# Reading an antibody interface on ubiquitin-related modifier 1

The target is ubiquitin-related modifier 1 homolog 1, from Brassicaceae: MQLTLEFGGGLELLCDSEKIHKVNVDLPNGADSDDFTMKHLLSWVRTNLIKERPEMFMKGDTVRPGVLVLVNDCDWELSGQLDTVIEDKDVVVFISTLHGG

The starting binder is an antibody Fv: VH: QVQLVQSGAEVKKPGASVKVSCKGSGYNIANYFTHWVRQAPGQRLEWIGEILHEYGVKYYNQKFKGRVTLTVDISASTAYMELSSLRSEDTAVYYCAREDVDYNILLLLNVWGQGTLVTVSS VL: DVVMTQSPLSLPVTPGEPASISCRSSQSLDDSDIPTQLNWYLQKPGQSPQLLIYGVSNRFSGVPDRFSGSGSGTDFTLKISRVEAEDVGVYYCMQAHSGTITFGQGTKVEIK

Predicted structure:
Amino acid sequence: MQLTLEFGGGLELLCDSEKIHKVNVDLPNGADSDDFTMKHLLSWVRTNLIKERPEMFMKGDTVRPGVLVLVNDCDWELSGQLDTVIEDKDVVVFISTLHGG
Amino acid sequence: QVQLVQSGAEVKKPGASVKVSCKGSGYNIANYFTHWVRQAPGQRLEWIGEILHEYGVKYYNQKFKGRVTLTVDISASTAYMELSSLRSEDTAVYYCAREDVDYNILLLLNVWGQGTLVTVSS
Amino acid sequence: DVVMTQSPLSLPVTPGEPASISCRSSQSLDDSDIPTQLNWYLQKPGQSPQLLIYGVSNRFSGVPDRFSGSGSGTDFTLKISRVEAEDVGVYYCMQAHSGTITFGQGTKVEIK
């Protein structure tokens, strides 16, 4: 699965100061693309892209309060948050803000 | 070196609008929150709002909601704050500031414009 | 909104003496998810605010070590161990908890 992951509001500092990451994510064993959700993507990002200070990005299995999440320019709250289905060539954006928590 | 340079002082009548500019240099203005803060004579600093242009993210102090509009022109590397329906109590120095975030999730307003005096008088 | 209250509002000092400024918030600035968002600024006469301390106790780059911050919950303090003539101006605390930003009234530090 090919994705574009973008980091803003200072989160790029956790990922080698690169704002835009074009990645190829291997689906879990036996899963099809309809079973790949934001929860799976966050776990992958935590393991593969976050080089330091993961608490600035995640709390538990979700993003820290105050991190905005957009999927193809739509707030993830409109598509099911952690249950949002992630599809090939999606653009996923993470933005750190003070609004939330 | 990161710098913010604001437009010059303005004198306005009640009911008019004012648009203050804030030109950023040394960085990509679209990728950082730009904050707006004002200070009426002898008063404390008052936060107006913030904008992250890259994703169209804007937040306003509820006191100013409906009268303030924040925008960015990327080609000019310039942020704008427009305040409408001006009143005498809007007389203040208006500042822009760039948000920086320490990787400990700490907000820094560490770069400020020089300020723009807006005077509202009849 | 979180109300920030500073004391004293006016602080005349003799050069070389210590100074201490109190800042109190109307509600706790503690958060289980993020560090406390409490900053200190100095506004020198005729100038824009400049950052001194962020996240309660972190000295910003270039700020002399005579400045220190401390506190938690609702009570915060800025200390200047030895005031110099260049330290005159108005000091503001600022909170950024819960997505809004509010400032204290300011403490005017001046040479007596």
């Amino acid at each position: 699965m090919q994705l574009t992951l973008e980091f803003g509001g200072g989160l790029e500092l956790l990922c080698d100061s690169e704002k835009i990451h074009k990645v190829n994510v291997d689906l879990p064993n036996g899963a099809d693309s309809d079973d790949f959700t934001m929860k799976h993507l966050l776990s992958w990002v935590r393991t593969n892209l976050i080089k330091e200070r993961p608490e600035m990005f995640m709390k538990g299995d979700t993003v820290r309060p105050g991190v905005l999440v957009l999927v193809n320019d739509c707030d993830w709250e409109l598509s099911g948050q952690l249950d949002t289905v992630i599809e090939d060539k999606d653009v996923v954006v993470f933005i750190s803000t003070l609004h939330g928590g | 070196q990161v710098q913010l340079v604001q437009s010059g002082a303005e004198v306005k009548k009640p009911g008019a609008s004012v648009k203050v500019s804030c030109k950023g240099s040394g960085y990509n203005i679209a990728n950082y929150f730009t904050h707006w803060v004002r200070q009426a004579p002898g008063q404390r600093l008052e936060w107006i709002g913030e904008i992250l242009h890259e994703y169209g993210v804007k937040y306003y102090n509820q006191k100013f909601k409906g009268r303030v509009t924040l925008t960015v022109d990327i080609s000019a590397s310039t942020a704008y704050m427009e305040l409408s329906s001006l009143r005498s109590e809007d007389t203040a120095v208006y500042y822009c500031a760039r948000e920086d975030v320490d990787y400990n999730i700490l907000l820094l307003l560490n770069v400020w414009g020089q300020g723009t005096l807006v005077t509202v008088s009849s | 909104d979180v109300v920030m209250t500073q004391s004293p509002l006016s602080l005349p000092v003799t050069p070389g003496e210590p100074a201490s400024i109190s800042c109190r918030s109307s509600q706790s600035l503690d958060d289980s998810d993020i560090p406390t968002q409490l900053n200190w600024y100095l506004q020198k006469p005729g100038q824009s605010p400049q950052l001194l301390i962020y996240g309660v106790s972190n000295r910003f780059s270039g700020v002399p070590d005579r400045f220190s911050g401390s506190g938690s919950g609702t009570d915060f303090t800025l200390k200047i161990s030895r005031v110099e003539a260049e330290d005159v101006g108005v000091y503001y605390c600022m909170q950024a908890h819960s997505g809004t930003i509010t400032f204290g009234q300011g403490t005017k530090v001046e040479i007596k």

Binder residues carry H: or L: for the heavy or light chain, numbered sequentially rather than by an antibody scheme. Residues without a prefix belong to the target.

The site spans a strand surface (E6, L68, L70, V93, I95), a helical patch (L11, L13, L14, M56), loops rich in charged residues, and the tail at T97, L98 and H99. Nothing here is measured in a lab: both structures and outcomes are computed. Each mutant is built on the current lead, the best design so far, and compared with it.

## CDR-H3 and the light chain

The first mutant, H:I105M, replaces an isoleucine that rests against M56. Compared with the starting design, the predicted binding outcome is a gain. Methionine keeps M56 and also reaches G10, L11 and L14, probably because its longer, unbranched chain fits further into the helical patch. This becomes the current lead.

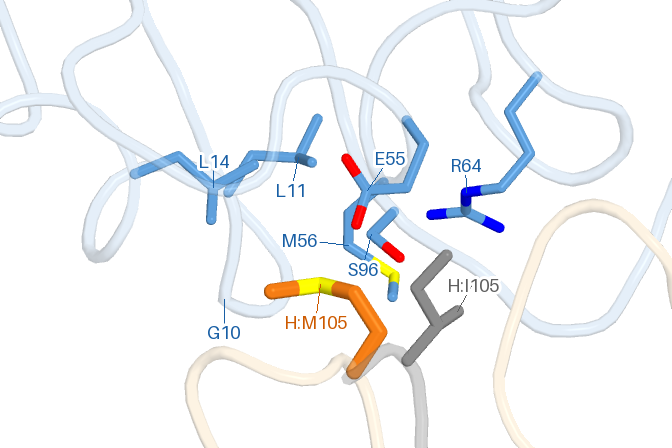
H:I105M near G10, L11, L14 and M56, with the old side chain gray, the new one orange and target residues blue. Each close-up shows one of several predicted models, with close polar atoms joined by dashes; the discussion ignores those that don't recur across predictions.

L:D33W/L:A96V changes an aspartate that pairs with K59 and lies against R64 and P65, plus an alanine that grazes L98. The computed call is a large loss. No reliable pose emerges, so lost charge and added bulk both remain possible causes.

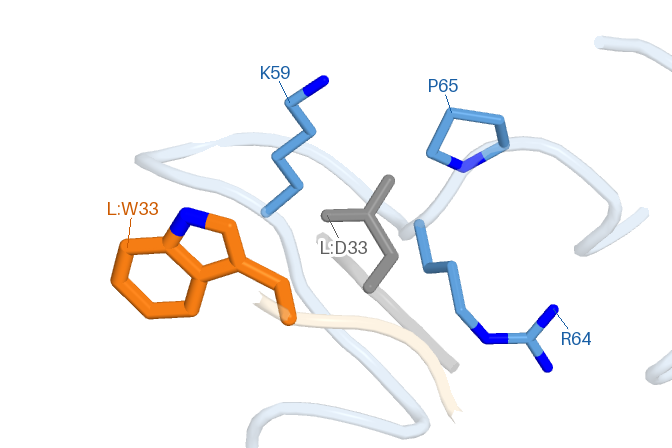
L:D33W overlaid on the lead's pose, beside K59, R64 and P65.

## CDR-H2 along the strands and tail

H:Y55H swaps out a tyrosine that hydrogen-bonds to E6 and covers V93 and I95. This mutant is predicted to engage the target about as tightly as the current lead. Histidine keeps those contacts, apparently serving as another polar ring. It also touches L70 and bonds to D73, without evident benefit, and the tyrosine stays.

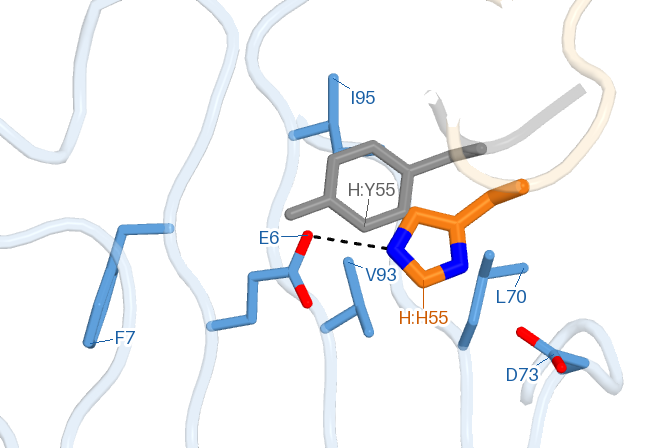
H:Y55H among E6, L70, D73, V93 and I95.

H:Y59D/L:D33M removes a tyrosine lying on T97 and H99, along with the aspartate paired with K59. Introduced into the current lead, the pair produces a large loss in predicted binding. The complex cannot be modelled with confidence, and neither substitution can be singled out.

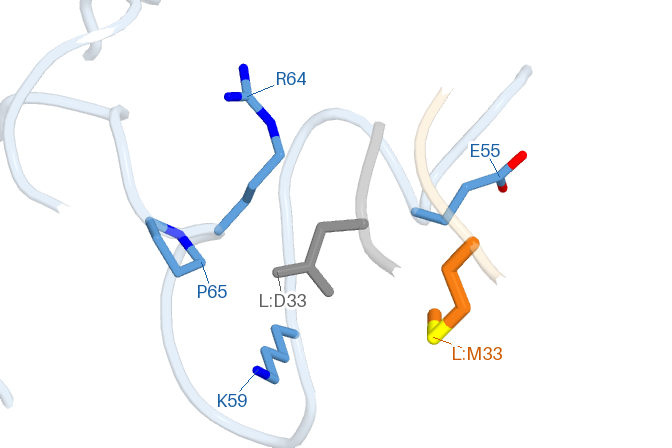
L:D33M overlaid on the lead's pose, near K59, R64 and P65.

H:Y59R changes only that tyrosine over T97 and H99. Modelled binding is on par with the current lead, which stays. Arginine lies along H99 and hydrogen-bonds to its backbone and to T97. Elsewhere, H:Y103 gains contact with R53, while L:D33 loses its packing against K59 and L:G99 its backbone bond to L98. These shifts may cancel out.

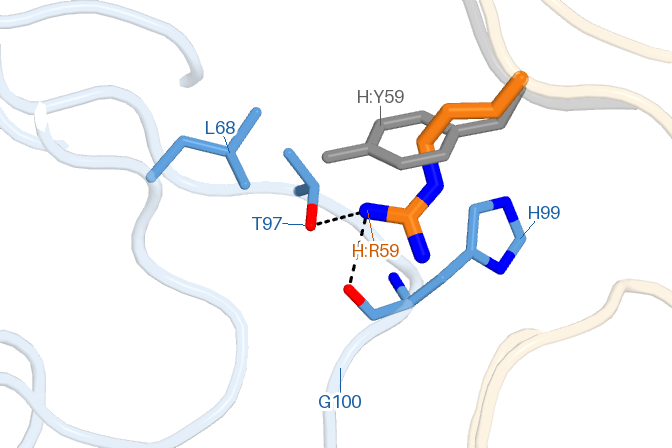
H:Y59R beside L68, T97 and H99.

H:V57W puts tryptophan in place of a valine that touches L68. Relative to the current lead, the predicted outcome is a large loss. There is no dependable pose to inspect, but the space over the strands may be too tight for a double ring.

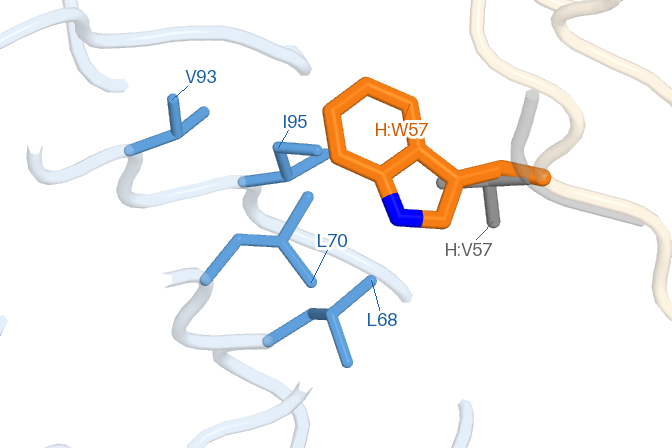
H:V57W overlaid on the lead's pose, with L68, L70, V93 and I95.

## The CDR3 loops

H:M105T alters the methionine that meets G10, L11, L14 and M56. The computed call is a large loss, with no trustworthy pose. Threonine is shorter and more polar than either methionine or isoleucine, so it probably covers this greasy patch poorly.

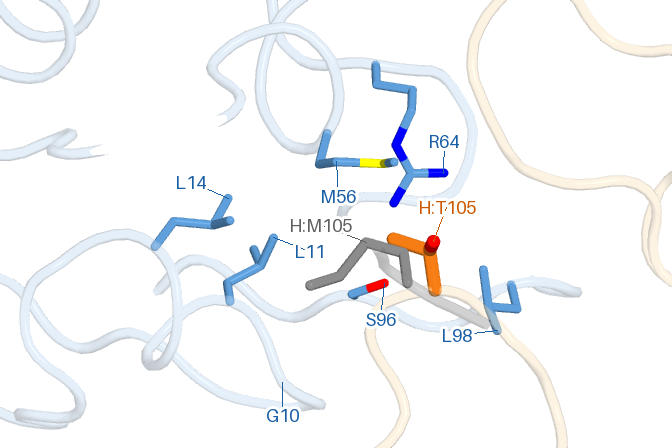
H:M105T near G10, L11, L14 and M56.

H:Y103W/L:S98M replaces a tyrosine against L13 and E52 and a serine that brushes L98. The mutant is expected to bind about as tightly as the current lead, and is not kept. Tryptophan holds L13 and trades E52 for R53, while methionine only skims L98, which suggests little net change in packing.

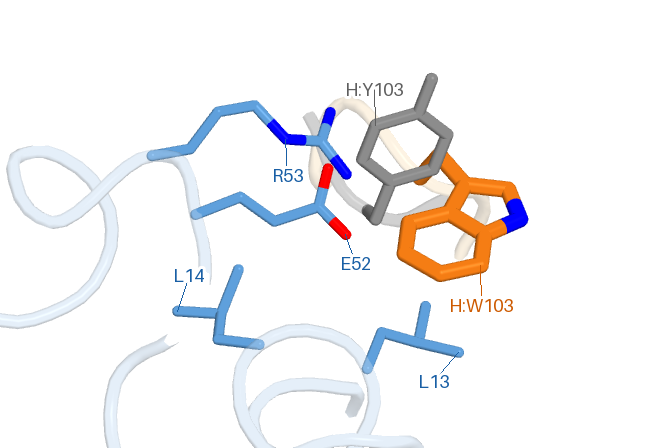
H:Y103W with L13, L14, E52 and R53.

H:M105D/L:A96Y changes the methionine on the helical patch and the alanine at the edge of L98. Together they produce a large drop in predicted binding, and the binder cannot be placed reliably. Burying a carboxylate among hydrophobic residues is usually costly, though the tyrosine may also contribute.

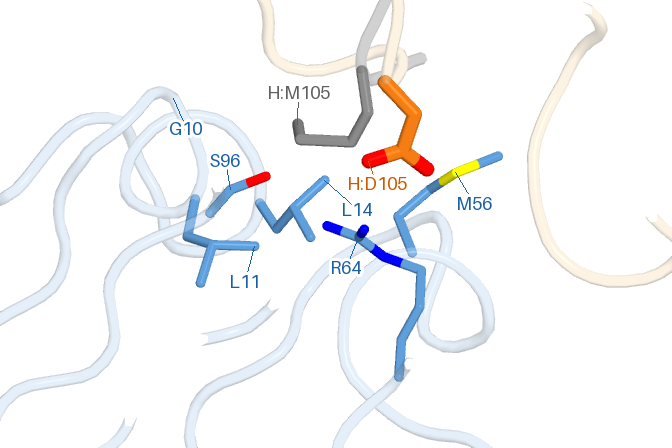
H:M105D overlaid on the lead's pose, near G10, L11, L14 and M56.

L:S98I replaces only the serine that brushes the target's L98. Computed binding is level with the current lead, so the serine stays. Although H:V101 picks up G10, the isoleucine hardly reaches H99. As with methionine, the position seems too peripheral to matter much.

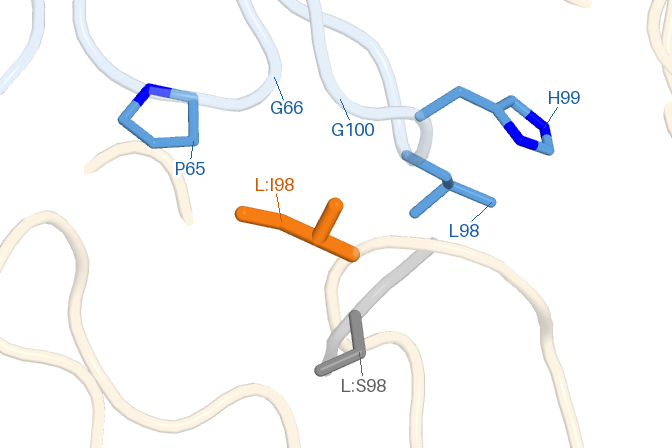
L:S98I beside the target's P65, L98 and H99.

## CDR-H1 and CDR-H2 around K19 and I95

H:E54K/H:Y59F reverses the charge of a glutamate paired with K19 and takes the hydroxyl off the tyrosine on T97 and H99. Against the current lead, the predicted outcome is a gain, and both substitutions carry forward. Lysine forms a salt bridge with E6, and phenylalanine adds L68 to the tail contacts. H:Y55 also reaches L70, H:V101 meets G10, and H:Y103 makes a backbone hydrogen bond with R53.

The glutamate sits close to E6 in the starting model, so relief of charge repulsion may help. So may the more hydrophobic ring, and this mutant cannot separate the two.

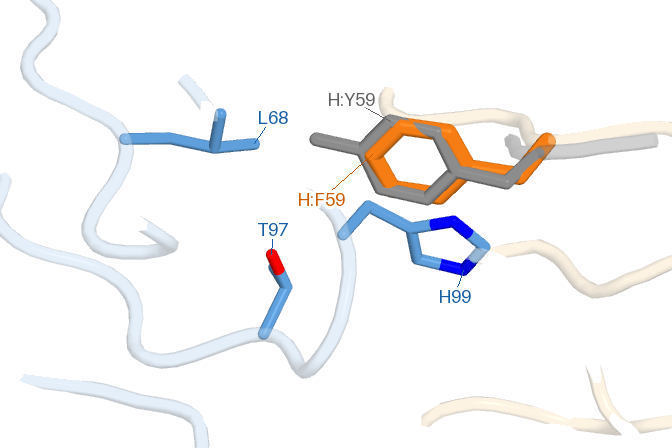
H:Y59F with L68, T97 and H99.

H:Y55M/H:F59Y replaces the tyrosine that bonds to E6 and covers L70, V93 and I95, and restores the hydroxyl on the ring over L68, T97 and H99. The computed call is a large loss, without a credible pose. Because earlier leads tolerate H:Y59, suspicion falls on H:Y55M, which gives up both a ring and a hydrogen-bond donor, but it is not tested alone.

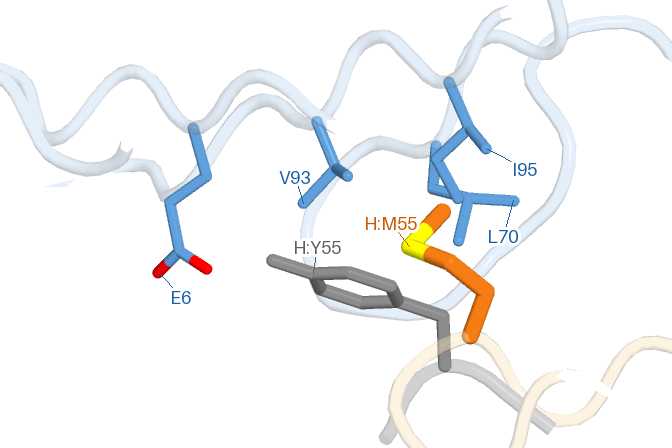
H:Y55M overlaid on the lead's pose, with E6, L70, V93 and I95.

H:N31E changes an asparagine that only just reaches K19. This mutant is predicted to engage the target more tightly than the current lead, and takes its place. Glutamate forms a salt bridge with K19, the former partner of H:E54. That pairing likely explains the gain, even as H:M105 loses touch with L11.

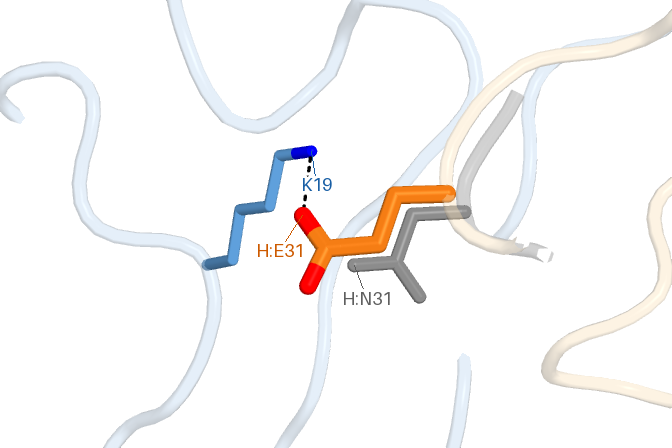
H:N31E beside K19.

H:L52V shortens a leucine that rests on I95. In the current lead, it produces a loss in modelled binding. Valine makes no consistent contact with the target, probably for lack of reach, and a new contact between H:F33 and I95 does not appear to make up for it.

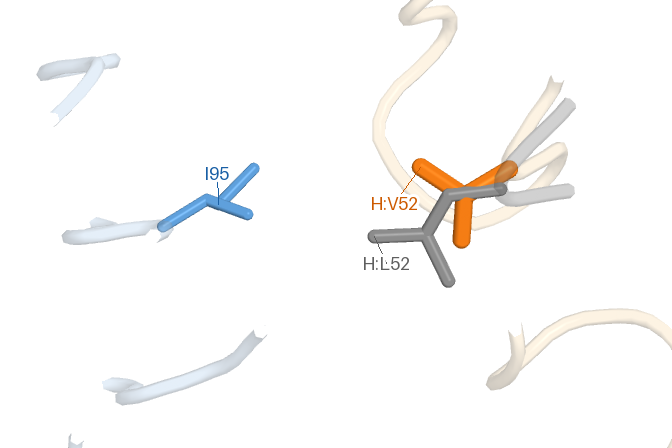
H:L52V next to I95.

H:F33H exchanges the phenylalanine on T97 for a smaller, polar ring. Predicted binding is far worse than the current lead's. Histidine merely grazes I95, and contacts disappear between H:F59 and T97, L:D33 and K59, and L:P35 and M56. The phenylalanine may therefore help seat both chains.

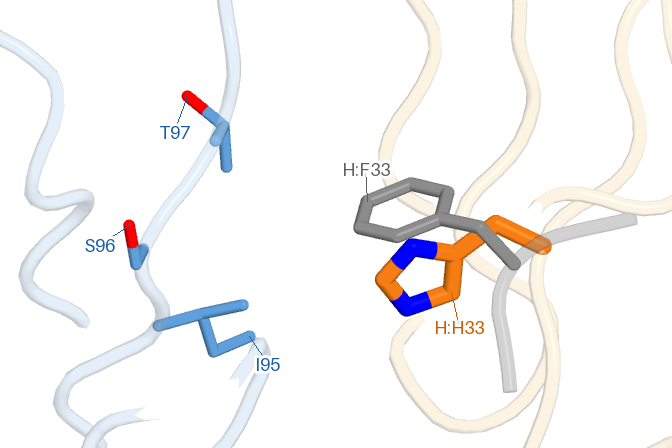
H:F33H near I95, S96 and T97.

H:L52D puts an acid in place of the leucine on I95. Next to the current lead, the computed outcome is a large loss. Aspartate scarcely contacts I95, which H:F33 again picks up. Like valine it is short, and its charge beside a hydrophobic surface probably adds a further penalty.

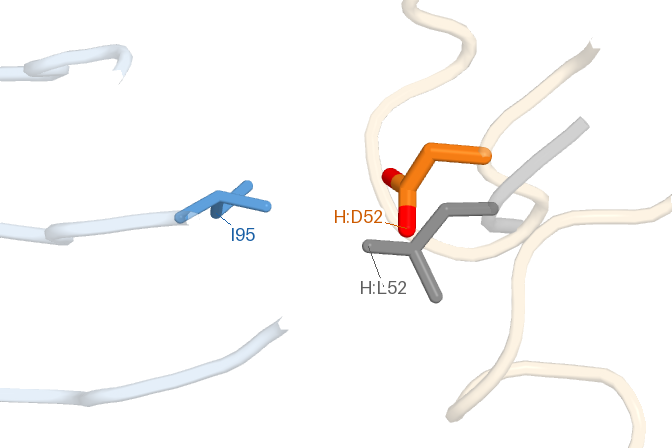
H:L52D next to I95.

## The whole interface

The best design carries H:N31E/H:E54K/H:Y59F/H:I105M: VH: QVQLVQSGAEVKKPGASVKVSCKGSGYNIAEYFTHWVRQAPGQRLEWIGEILHKYGVKFYNQKFKGRVTLTVDISASTAYMELSSLRSEDTAVYYCAREDVDYNMLLLLNVWGQGTLVTVSS VL: DVVMTQSPLSLPVTPGEPASISCRSSQSLDDSDIPTQLNWYLQKPGQSPQLLIYGVSNRFSGVPDRFSGSGSGTDFTLKISRVEAEDVGVYYCMQAHSGTITFGQGTKVEIK

Its predicted binding is far better than the starting design's, with moderate confidence in the interface. The salt bridges from H:K54 to E6 and from L:D33 to K59 do not appear in its model, so both deserve caution.

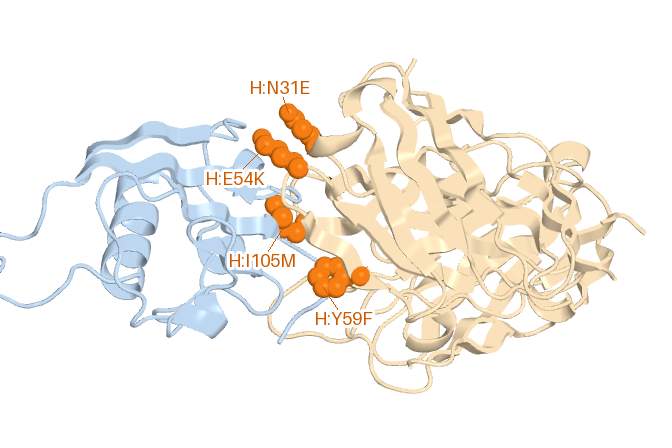
The final complex, with the target pale blue, the binder pale orange and side chains that differ from the start as orange spheres.

The predictions favor hydrophobic side chains sized to each patch: flexible H:M105 against G10, L14 and M56, H:L52 on I95, compact H:V57 on L68, and aromatic H:F33 on T97. A hydrogen-bonding ring, tyrosine or histidine, suits H:55 near E6, while H:59 accepts phenylalanine, tyrosine or arginine along the tail. An acid at H:31 complements K19. Hydrogen bonds from H:E50 and L:G99 to the tail, and from H:N104 to R53, appear in both the starting and final models, though no mutant tests them.

The predictions argue against short or polar residues at H:52 and H:105, histidine at H:33, and tryptophan at H:57. Replacing L:D33 or enlarging L:A96 also looks risky, although that evidence comes only from paired substitutions.